User: How does a small protein grip a surface where exposed strand backbone lies beside loops mixing acidic and oily side chains? The target is argininosuccinate lyase from Pseudomonadota, and the binder is a 94-residue minibinder.

Target: MNFLKSSIIGLALLASAPVALAQGTGSEGYFQLYNNTGNNIVVGFYTNDGSGWSDNWLSEALAPGENATAEFTADTGNCEQVFQVGWLAEDDSEVLDDPISIDICAASNVYMDDNEIYYD

Starting binder: SKETIEEVAERFAREMREVVKKMYGDDFTVELEDGGPNSFKVIFRYKGKVIQVILINKKSADFNFYTYSDDPKFEDLFRIAKETAKELLEEYKQ

The predicted pose of the binder on its target:
Amino acid sequence: MNFLKSSIIGLALLASAPVALAQGTGSEGYFQLYNNTGNNIVVGFYTNDGSGWSDNWLSEALAPGENATAEFTADTGNCEQVFQVGWLAEDDSEVLDDPISIDICAASNVYMDDNEIYYD
Amino acid sequence: SKETIEEVAERFAREMREVVKKMYGDDFTVELEDGGPNSFKVIFRYKGKVIQVILINKKSADFNFYTYSDDPKFEDLFRIAKETAKELLEEYKQ
Repeated sequence: MNFLKSSIIGLALLASAPVALAQGTGSEGYFQLYNNTGNNIVVGFYTNDGSGWSDNWLSEALAPGENATAEFTADTGNCEQVFQVGWLAEDDSEVLDDPISIDICAASNVYMDDNEIYYD
Repeated sequence: SKETIEEVAERFAREMREVVKKMYGDDFTVELEDGGPNSFKVIFRYKGKVIQVILINKKSADFNFYTYSDDPKFEDLFRIAKETAKELLEEYKQ
């Protein structure tokens, strides 16, 4: 019997807390986003401050070689957030990449390369 | 009578529409959309190109900005948009 997955996931799910709205990002909650892939098109950008996932920040795709700026303007909330990038698939559907944790109070750049997404 | 977050979003779009008309004329548009379950979306376009997208949270009224353009001619607009958003948020929270 394989109980490992159920036990670990079950314990994590028991640690629920009430949903709280973002408390802000401090005075410098912004970063530049770079699509450094050779051929992949970004169609979604989503953030989670601990209270749930945002809607898509984009209204236009971010093509290879393009960049944009994301700015969090509330002065309350958590510096630790999670983001997810959505890629355009061949059938025009969105394929979500894995979530990535980020310190939006310290990060300056998010790089989307062919093999990984990372920030500094 | 206190504004709803939808009314805050509508007022933001209306005020910014007047600002962009004065600064850039009729080639600059401001559209308000339903952004999904969690936000209203305001889209700034100049001559058909998206300049900035603003998400307004449906629970907190917080504003987040996604900026496509680094053209210096829009620097004052971006400052005014942030100032306007901050003022509307402060009024909402009173």

Expert: It has to cover the oily groups while finding partners for the polar ones it takes out of water. All structures and outcomes here are computed, and none is confirmed by experiment. Each design builds on the running best, initially the starting binder, and only an improvement carries forward.

User: With threonine in place of Lys59 and methionine in place of Phe65, does the binder hold more tightly or more loosely?

Expert: Far more loosely, by prediction. Binder Phe65 pairs its backbone with target Glu71 and rests against target Thr73, while Lys59, in a binder loop, has no lasting contact. The variant cannot be placed reliably, so its contacts offer no explanation.

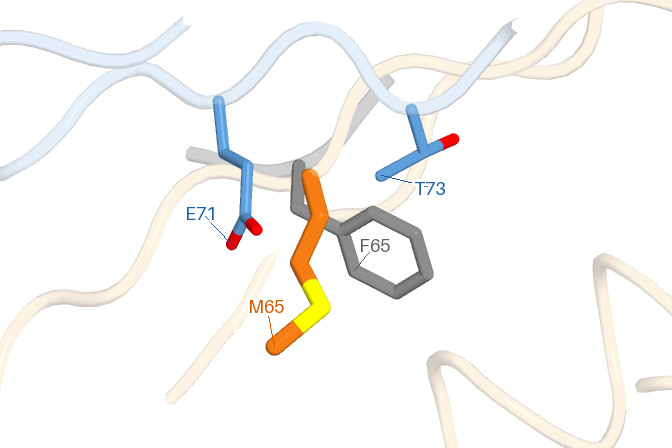
Methionine in place of Phe65, overlaid on the earlier pose, with the old side chain gray, the new one orange, and target Glu71 and Thr73 blue. Only one of the repeated predictions is pictured each time, with dashes for its possible hydrogen bonds; the text goes by what most predictions agree on, which may be fewer bonds.

User: Does glutamate in place of Gly36, with leucine in place of Lys59, do anything to binding?

Expert: Yes, it greatly weakens predicted binding. Binder position 36 only grazes target Asp55 either way, and position 59 still has no steady partner. An acid near that aspartate might be repelled, but the contacts leave the loss unexplained.

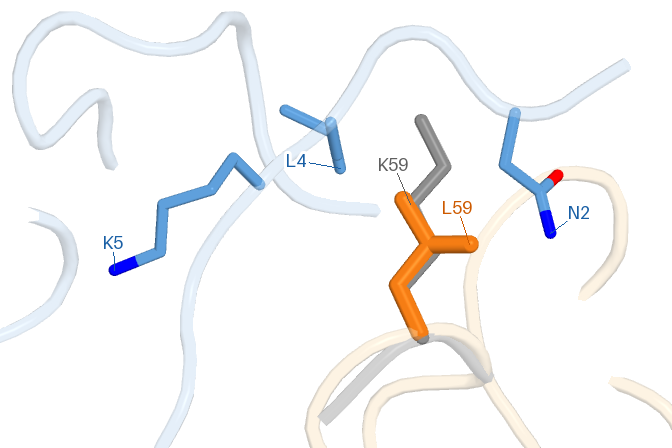
Leucine in place of Lys59, with the old binder overlaid on the new pose, beside target Asn2, Leu4 and Lys5.

User: Would phenylalanine in place of Lys41 and leucine in place of Phe63 raise or lower binding?

Expert: Lower it sharply, the prediction says. Binder Lys41, on strand 2, hydrogen-bonds to target Ser59 and the backbone of target Asn56 and Leu58, while the backbone of binder Phe63 bonds to target Thr73. No dependable pose emerges afterward. A phenyl ring cannot donate lysine's hydrogen bonds, which may contribute.

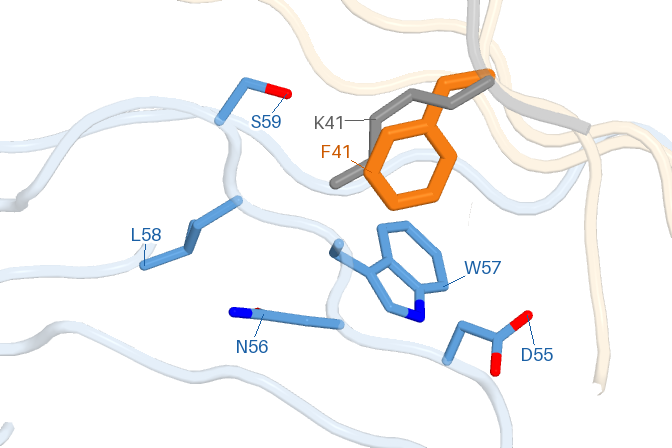
Phenylalanine in place of Lys41, overlaid on the earlier pose, with target Asp55 through Ser59.

User: Does binding get worse or better with valine in place of Phe28 and isoleucine in place of Phe65?

Expert: Much better, as computed, and this becomes the running best. On binder strand 4, Ile65 keeps the backbone pairing with target Glu71 and now lies against that residue as well as target Thr73. Binder Gly36 and Asn38 gain hydrogen bonds to target Asp55. Branched isoleucine suits a strand and may steady the pairing, though binder Val28, which like its predecessor has no steady target contact, could help through the fold.

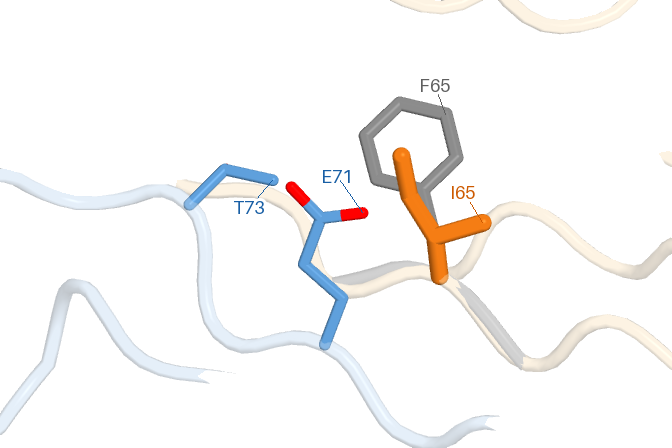
Isoleucine in place of Phe65, with target Glu71 and Thr73.

User: Is binding tighter or looser with methionine in place of Lys41 and lysine in place of Ile65?

Expert: Far looser, by prediction. The substitutions remove the amine that bonds to target Asn56, Leu58 and Ser59, and the isoleucine lying against target Glu71 and Thr73. The resulting pose is too uncertain to show which loss matters.

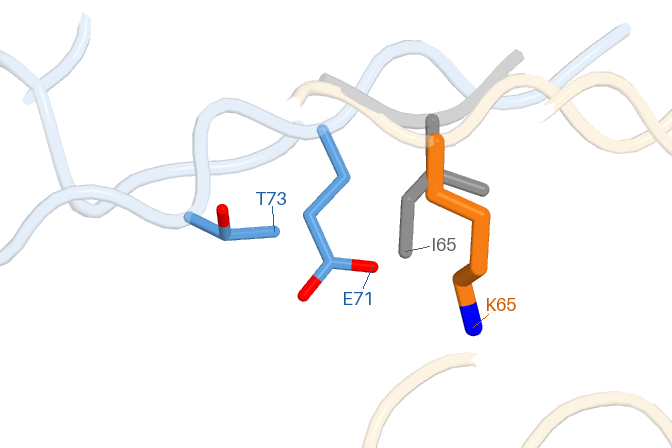
Lysine in place of Ile65, overlaid on the earlier pose, with target Glu71 and Thr73.

User: Does serine in place of Gly35, with glutamate in place of Val53, change binding at all?

Expert: Not really; it is predicted to be neutral. Binder Val53, on strand 3, only brushes target Trp57 and Ser59, whereas glutamate hydrogen-bonds to that serine. Binder position 35 still skims target Asp55, but neighboring Gly36 loses its bond there, perhaps offsetting the gain.

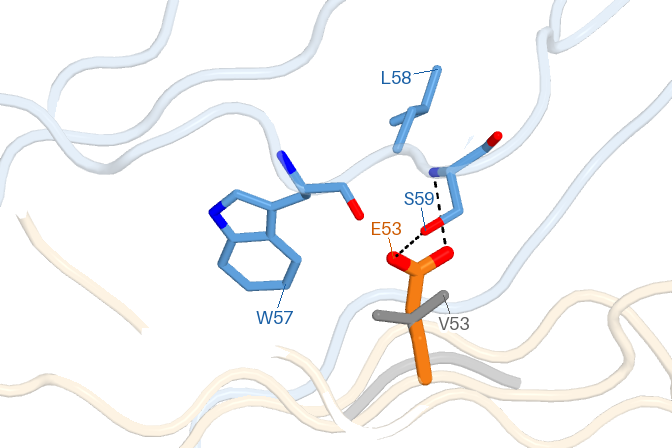
Glutamate in place of Val53, with target Trp57, Leu58 and Ser59.

User: Would methionine in place of Leu55 and leucine in place of Asp62 raise or lower binding?

Expert: Neither; binding is expected to stay about the same. Binder Met55 keeps leucine's contact with target Trp57 and also reaches target Asp55, which loses its bond to binder Gly36. Binder position 62 rests on target Ala74 whether acidic or oily, suggesting that charge matters little there.

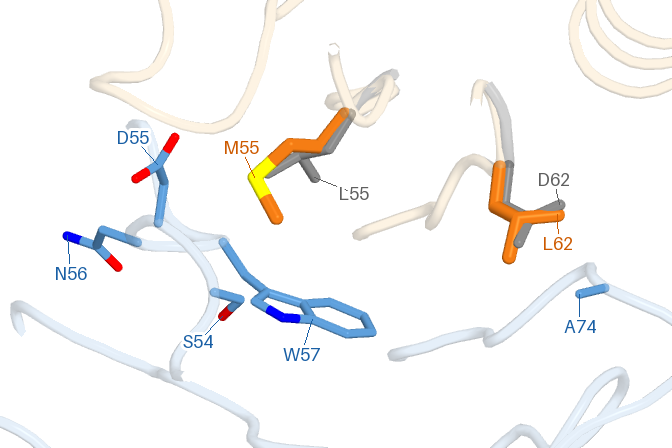
Methionine in place of Leu55 and leucine in place of Asp62, with target Ser54 through Trp57 and Ala74.

User: Is binding worse or better with aspartate in place of Ser39 and asparagine in place of Phe63?

Expert: Much worse, as modelled. Binder Ser39 hydrogen-bonds to target Asp55 through both backbone and side chain, and binder Phe63 bonds to and leans on target Thr73. The variant has no trustworthy pose. Setting acid against acid and removing the ring are both plausible costs.

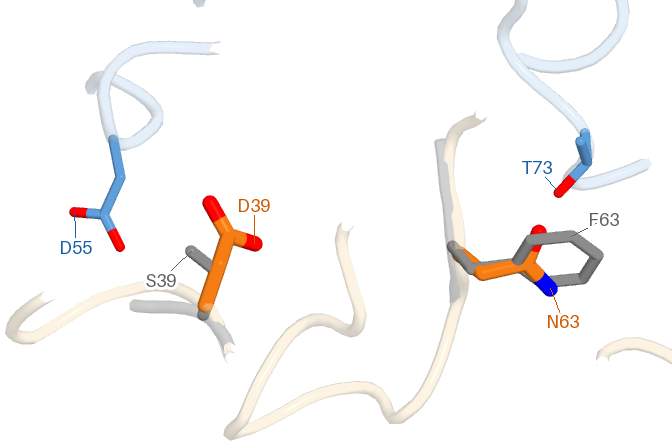
Aspartate in place of Ser39 and asparagine in place of Phe63, overlaid on the earlier pose, with target Asp55 and Thr73.

User: With serine in place of Asn38 and glutamate in place of Asp62, is the hold tighter or looser?

Expert: Neither; it is predicted to bind about as well. In the binder loop, Ser38 gives up asparagine's side-chain bonds to target Trp53 and Asp55 but keeps the backbone bond to the latter. Binder Glu62 still meets target Ala74. The asparagine side chain therefore seems dispensable.

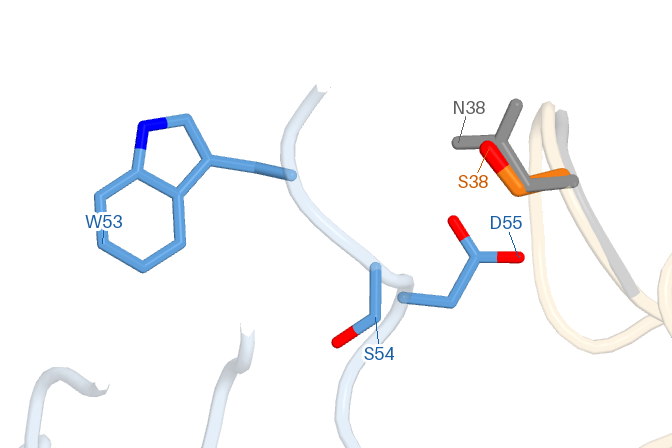
Serine in place of Asn38, with target Trp53, Ser54 and Asp55.

User: Does leucine in place of Gly35, with alanine in place of Ile65, affect binding?

Expert: Yes, it weakens computed binding greatly. The binder shifts, and its position 65 loses target Glu71 and Thr73. Its position 35 no longer grazes target Asp55, and its Gly36 and Asn38 lose backbone bonds there. Alanine may be too small to support the strand pairing, or leucine too bulky for glycine's spot.

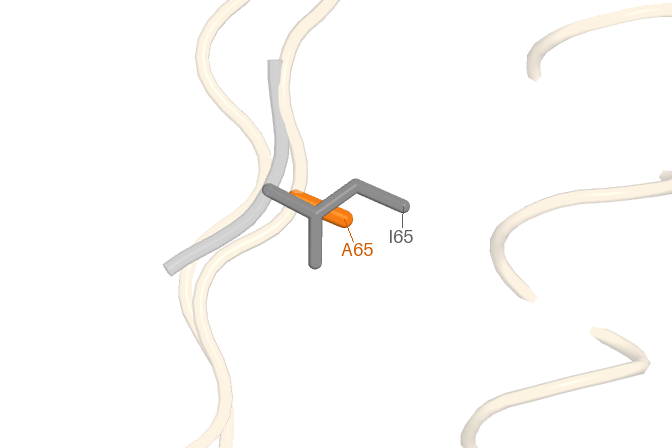
Alanine in place of Ile65, with the old binder overlaid on the new pose and no target residue near enough to draw.

User: Would phenylalanine in place of Val53 and methionine in place of Tyr66 raise or lower binding?

Expert: Lower it, by prediction. Binder Met66 covers the same patch as tyrosine: target Leu33, Trp57, Leu58, Ala68 and Ala70. Binder Phe53 presses on target Trp57 through Ser59, a stretch valine hardly reaches. Yet binder Gly36, Asn38 and Lys41 lose hydrogen bonds to that loop, so the added bulk may disturb the polar fit.

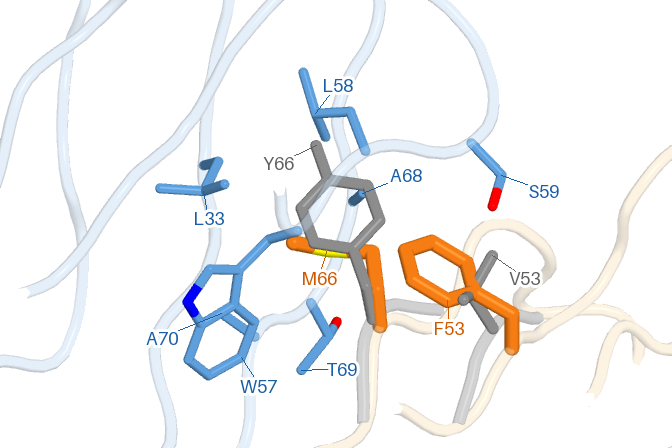
Methionine in place of Tyr66 and phenylalanine in place of Val53, with target Leu33, Trp57 through Ser59, and Ala68 through Ala70.

User: Does binding get worse or better with glycine in place of Pro37 and phenylalanine in place of Ile65?

Expert: Much worse, as computed. Binder Gly37 gains a backbone bond to target Asp55, which proline only skims, but binder Gly36 and Asn38 lose bonds there. Binder Phe65 keeps its backbone pairing but stops nestling against target Glu71. This reverses gains that accompany isoleucine, suggesting the ring fits less well, though a floppier loop could also contribute.

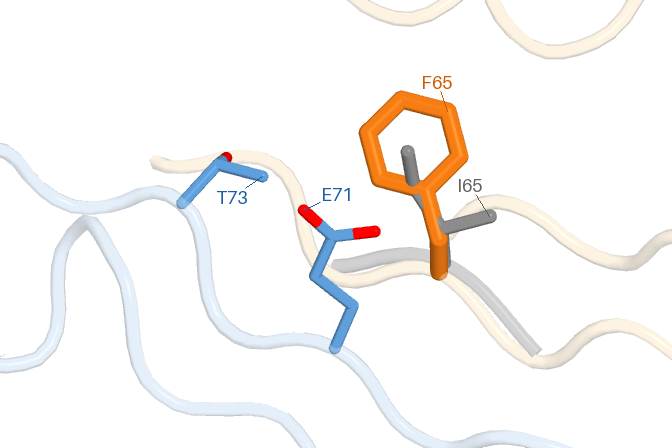
Phenylalanine in place of Ile65, with target Glu71 and Thr73.

User: Is binding tighter or looser with glycine in place of Tyr68 and threonine in place of Lys82?

Expert: Far looser, the prediction says. Binder Tyr68 hydrogen-bonds to the backbone of target Ser59 and Glu60, while Lys82, on binder helix 2, forms a salt bridge with target Glu71. The variant finds no convincing placement, plausibly because neither replacement can supply those interactions.

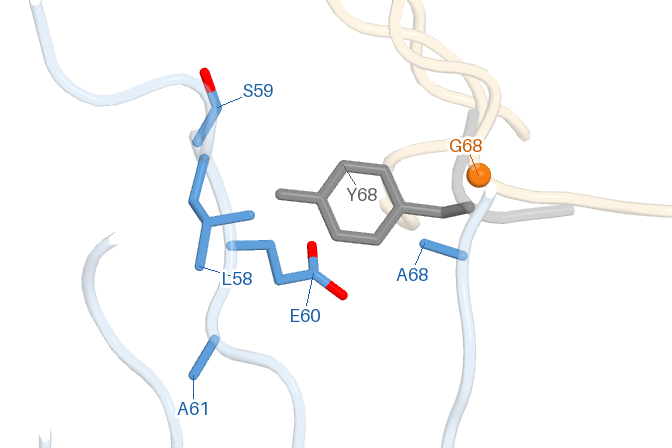
Glycine in place of Tyr68, overlaid on the earlier pose, with target Leu58 through Ala61 and Ala68.

User: Does asparagine in place of Ser39, with histidine in place of Thr67, do anything to binding?

Expert: Yes, it weakens predicted binding. Binder His67 keeps the backbone pairing with target Thr69 and adds a hydrogen bond to target Glu71. However, the side chain at binder position 39 now bonds to the backbone of target Asp55, and binder Gly36 and Asn38 lose bonds to that aspartate. That disturbance may outweigh the gain.

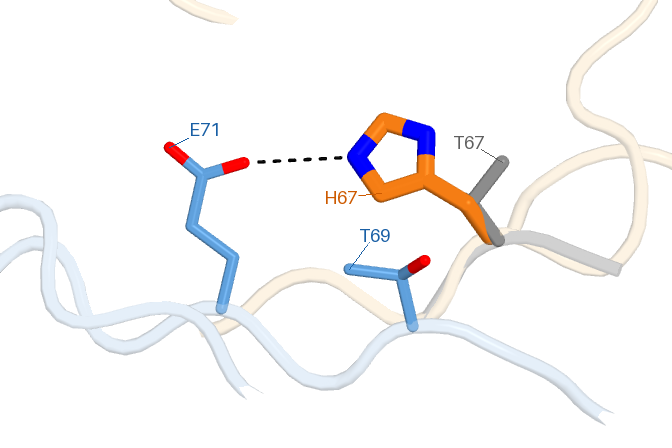
Histidine in place of Thr67, with target Thr69 and Glu71.

User: Would isoleucine in place of Lys41 and alanine in place of Val53 raise or lower binding?

Expert: They are expected to lower it greatly. The binder moves, its position 41 trades hydrogen bonds with target Asn56, Leu58 and Ser59 for contact with target Val82, and its position 53 loses even a glancing touch. Every design so far lacking Lys41 fares badly, suggesting that its amine anchors the target loop, although none changes it alone.

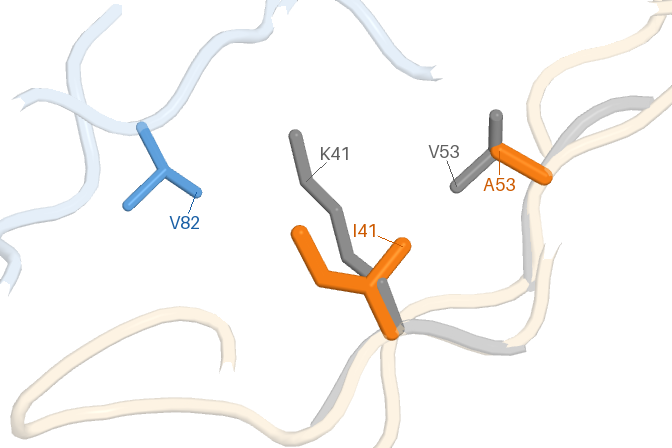
Isoleucine in place of Lys41 and alanine in place of Val53, with the old binder overlaid on the new pose, beside target Val82.

User: Is binding worse or better with lysine in place of Ile65 and isoleucine in place of Tyr66?

Expert: Better, by prediction, and this becomes the running best. Binder Lys65 preserves the backbone pairing and the packing against target Glu71 and Thr73, and adds a salt bridge to that glutamate. Binder Ile66 keeps target Trp57, Leu58 and Ala68 while letting go of Leu33 and Ala70. Charge pairing and a strand-friendly isoleucine may both help. The earlier loss with Lys65 now points more toward the accompanying Met41.

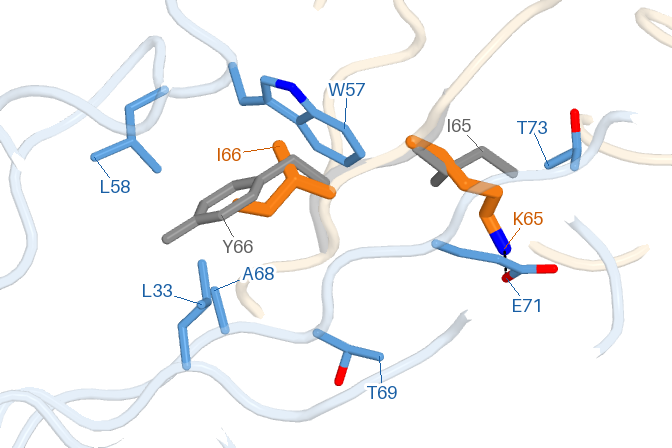
Isoleucine in place of Tyr66 and lysine in place of Ile65, with target Leu33, Trp57, Leu58, Ala68, Glu71 and Thr73.

User: With phenylalanine in place of Leu55 and tryptophan in place of Tyr68, is the hold tighter or looser?

Expert: Far looser, as modelled. Binder position 55 still touches target Trp57. Binder Trp68 spreads over more of the target but lacks tyrosine's bonds to the backbone of target Ser59 and Glu60, and binder Lys41 loses its bonds to target Asn56 and Leu58. Broader packing apparently cannot repay those losses.

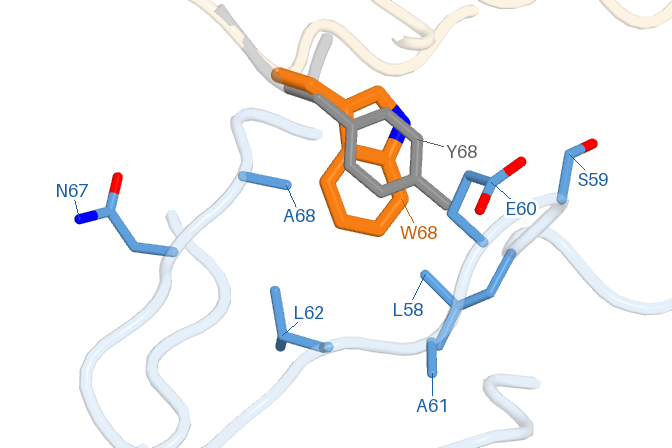
Tryptophan in place of Tyr68, with target Leu58 through Leu62, Asn67 and Ala68.

User: Does arginine in place of both Asn64 and Thr67 change binding?

Expert: Yes, it weakens computed binding. Binder Arg64 stays against target Trp57 and Phe72 and adds a hydrogen bond to target Thr47, while binder Arg67 remains paired with target Thr69. Between them, binder Lys65 loses its salt bridge to target Glu71, perhaps because positive charges crowd the strand.

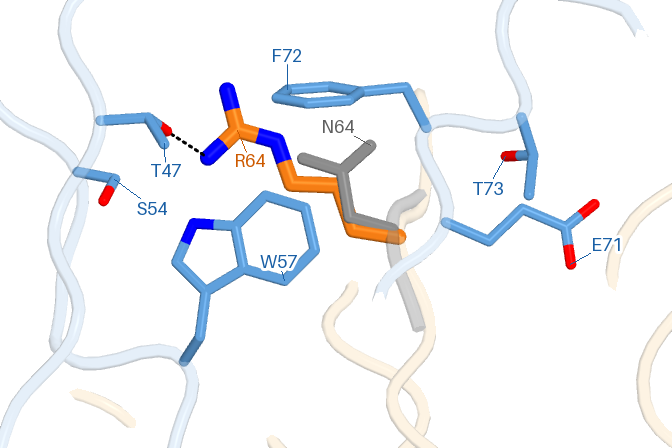
Arginine in place of Asn64, with target Thr47, Ser54, Trp57 and Glu71 through Thr73.

User: Would aspartate in place of Asn64 and tryptophan in place of Tyr68 raise or lower binding?

Expert: Lower it, by prediction. Binder Asp64 keeps the contacts with target Trp57 and Phe72. Binder Trp68 settles against target Leu58 and Ala68, again without tyrosine's hydrogen bonds. The missing hydroxyl fits both tryptophan results, though a charge beside aromatic rings may also cost something.

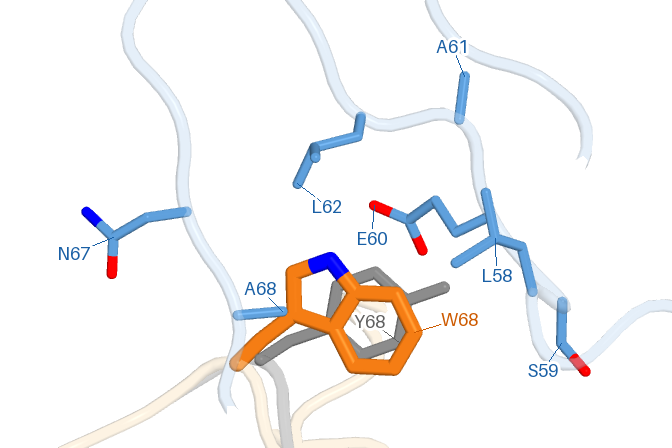
Tryptophan in place of Tyr68, beside target Leu58 through Leu62, Asn67 and Ala68.

User: Which design is best overall?

Expert: The one with valine in place of Phe28, lysine in place of Phe65 and isoleucine in place of Tyr66. Its predicted binding is far better than the starting binder's, and its interface is modelled with confidence.

Its sequence: SKETIEEVAERFAREMREVVKKMYGDDVTVELEDGGPNSFKVIFRYKGKVIQVILINKKSADFNKITYSDDPKFEDLFRIAKETAKELLEEYKQ

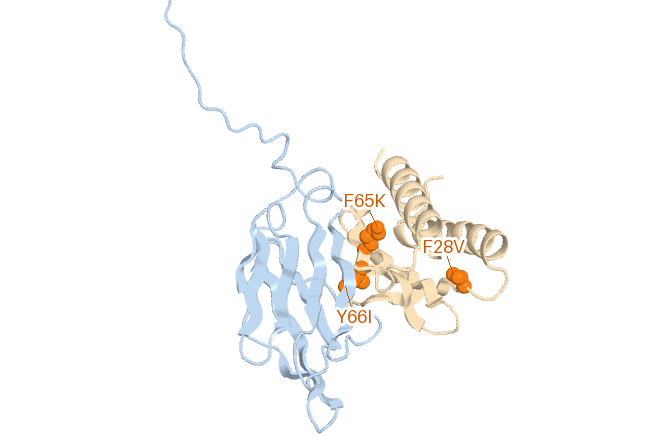
The whole complex, with the target pale blue, the binder pale orange, and side chains that differ from the start as orange spheres.

User: What does this target want from a binder?

Expert: The predictions favor a binder strand whose positions 63, 65 and 67 pair backbones with target Thr73, Glu71 and Thr69. At binder position 65 they favor isoleucine or lysine, which lie against target Glu71, with binder Lys65 and Lys82 answering its charge. Aliphatic side chains at binder positions 55 and 66, alongside a neutral Asn64, cover the oily patch around target Trp57.

For the target loop from Asp55 to Glu60, they favor well-placed hydrogen-bond donors on the binder: the small hydroxyl of Ser39, the amine of Lys41 and the phenol of Tyr68. Binder positions 38 and 62 appear more forgiving.

Because the substitutions come in pairs, these preferences are inferences. On the binder, the predictions argue against oily residues at 41, an acid at 39, alanine or phenylalanine at 65, glycine or tryptophan at 68, and arginines crowded around Lys65. Above all, they disfavor extra packing gained at the expense of hydrogen bonds to the target loop.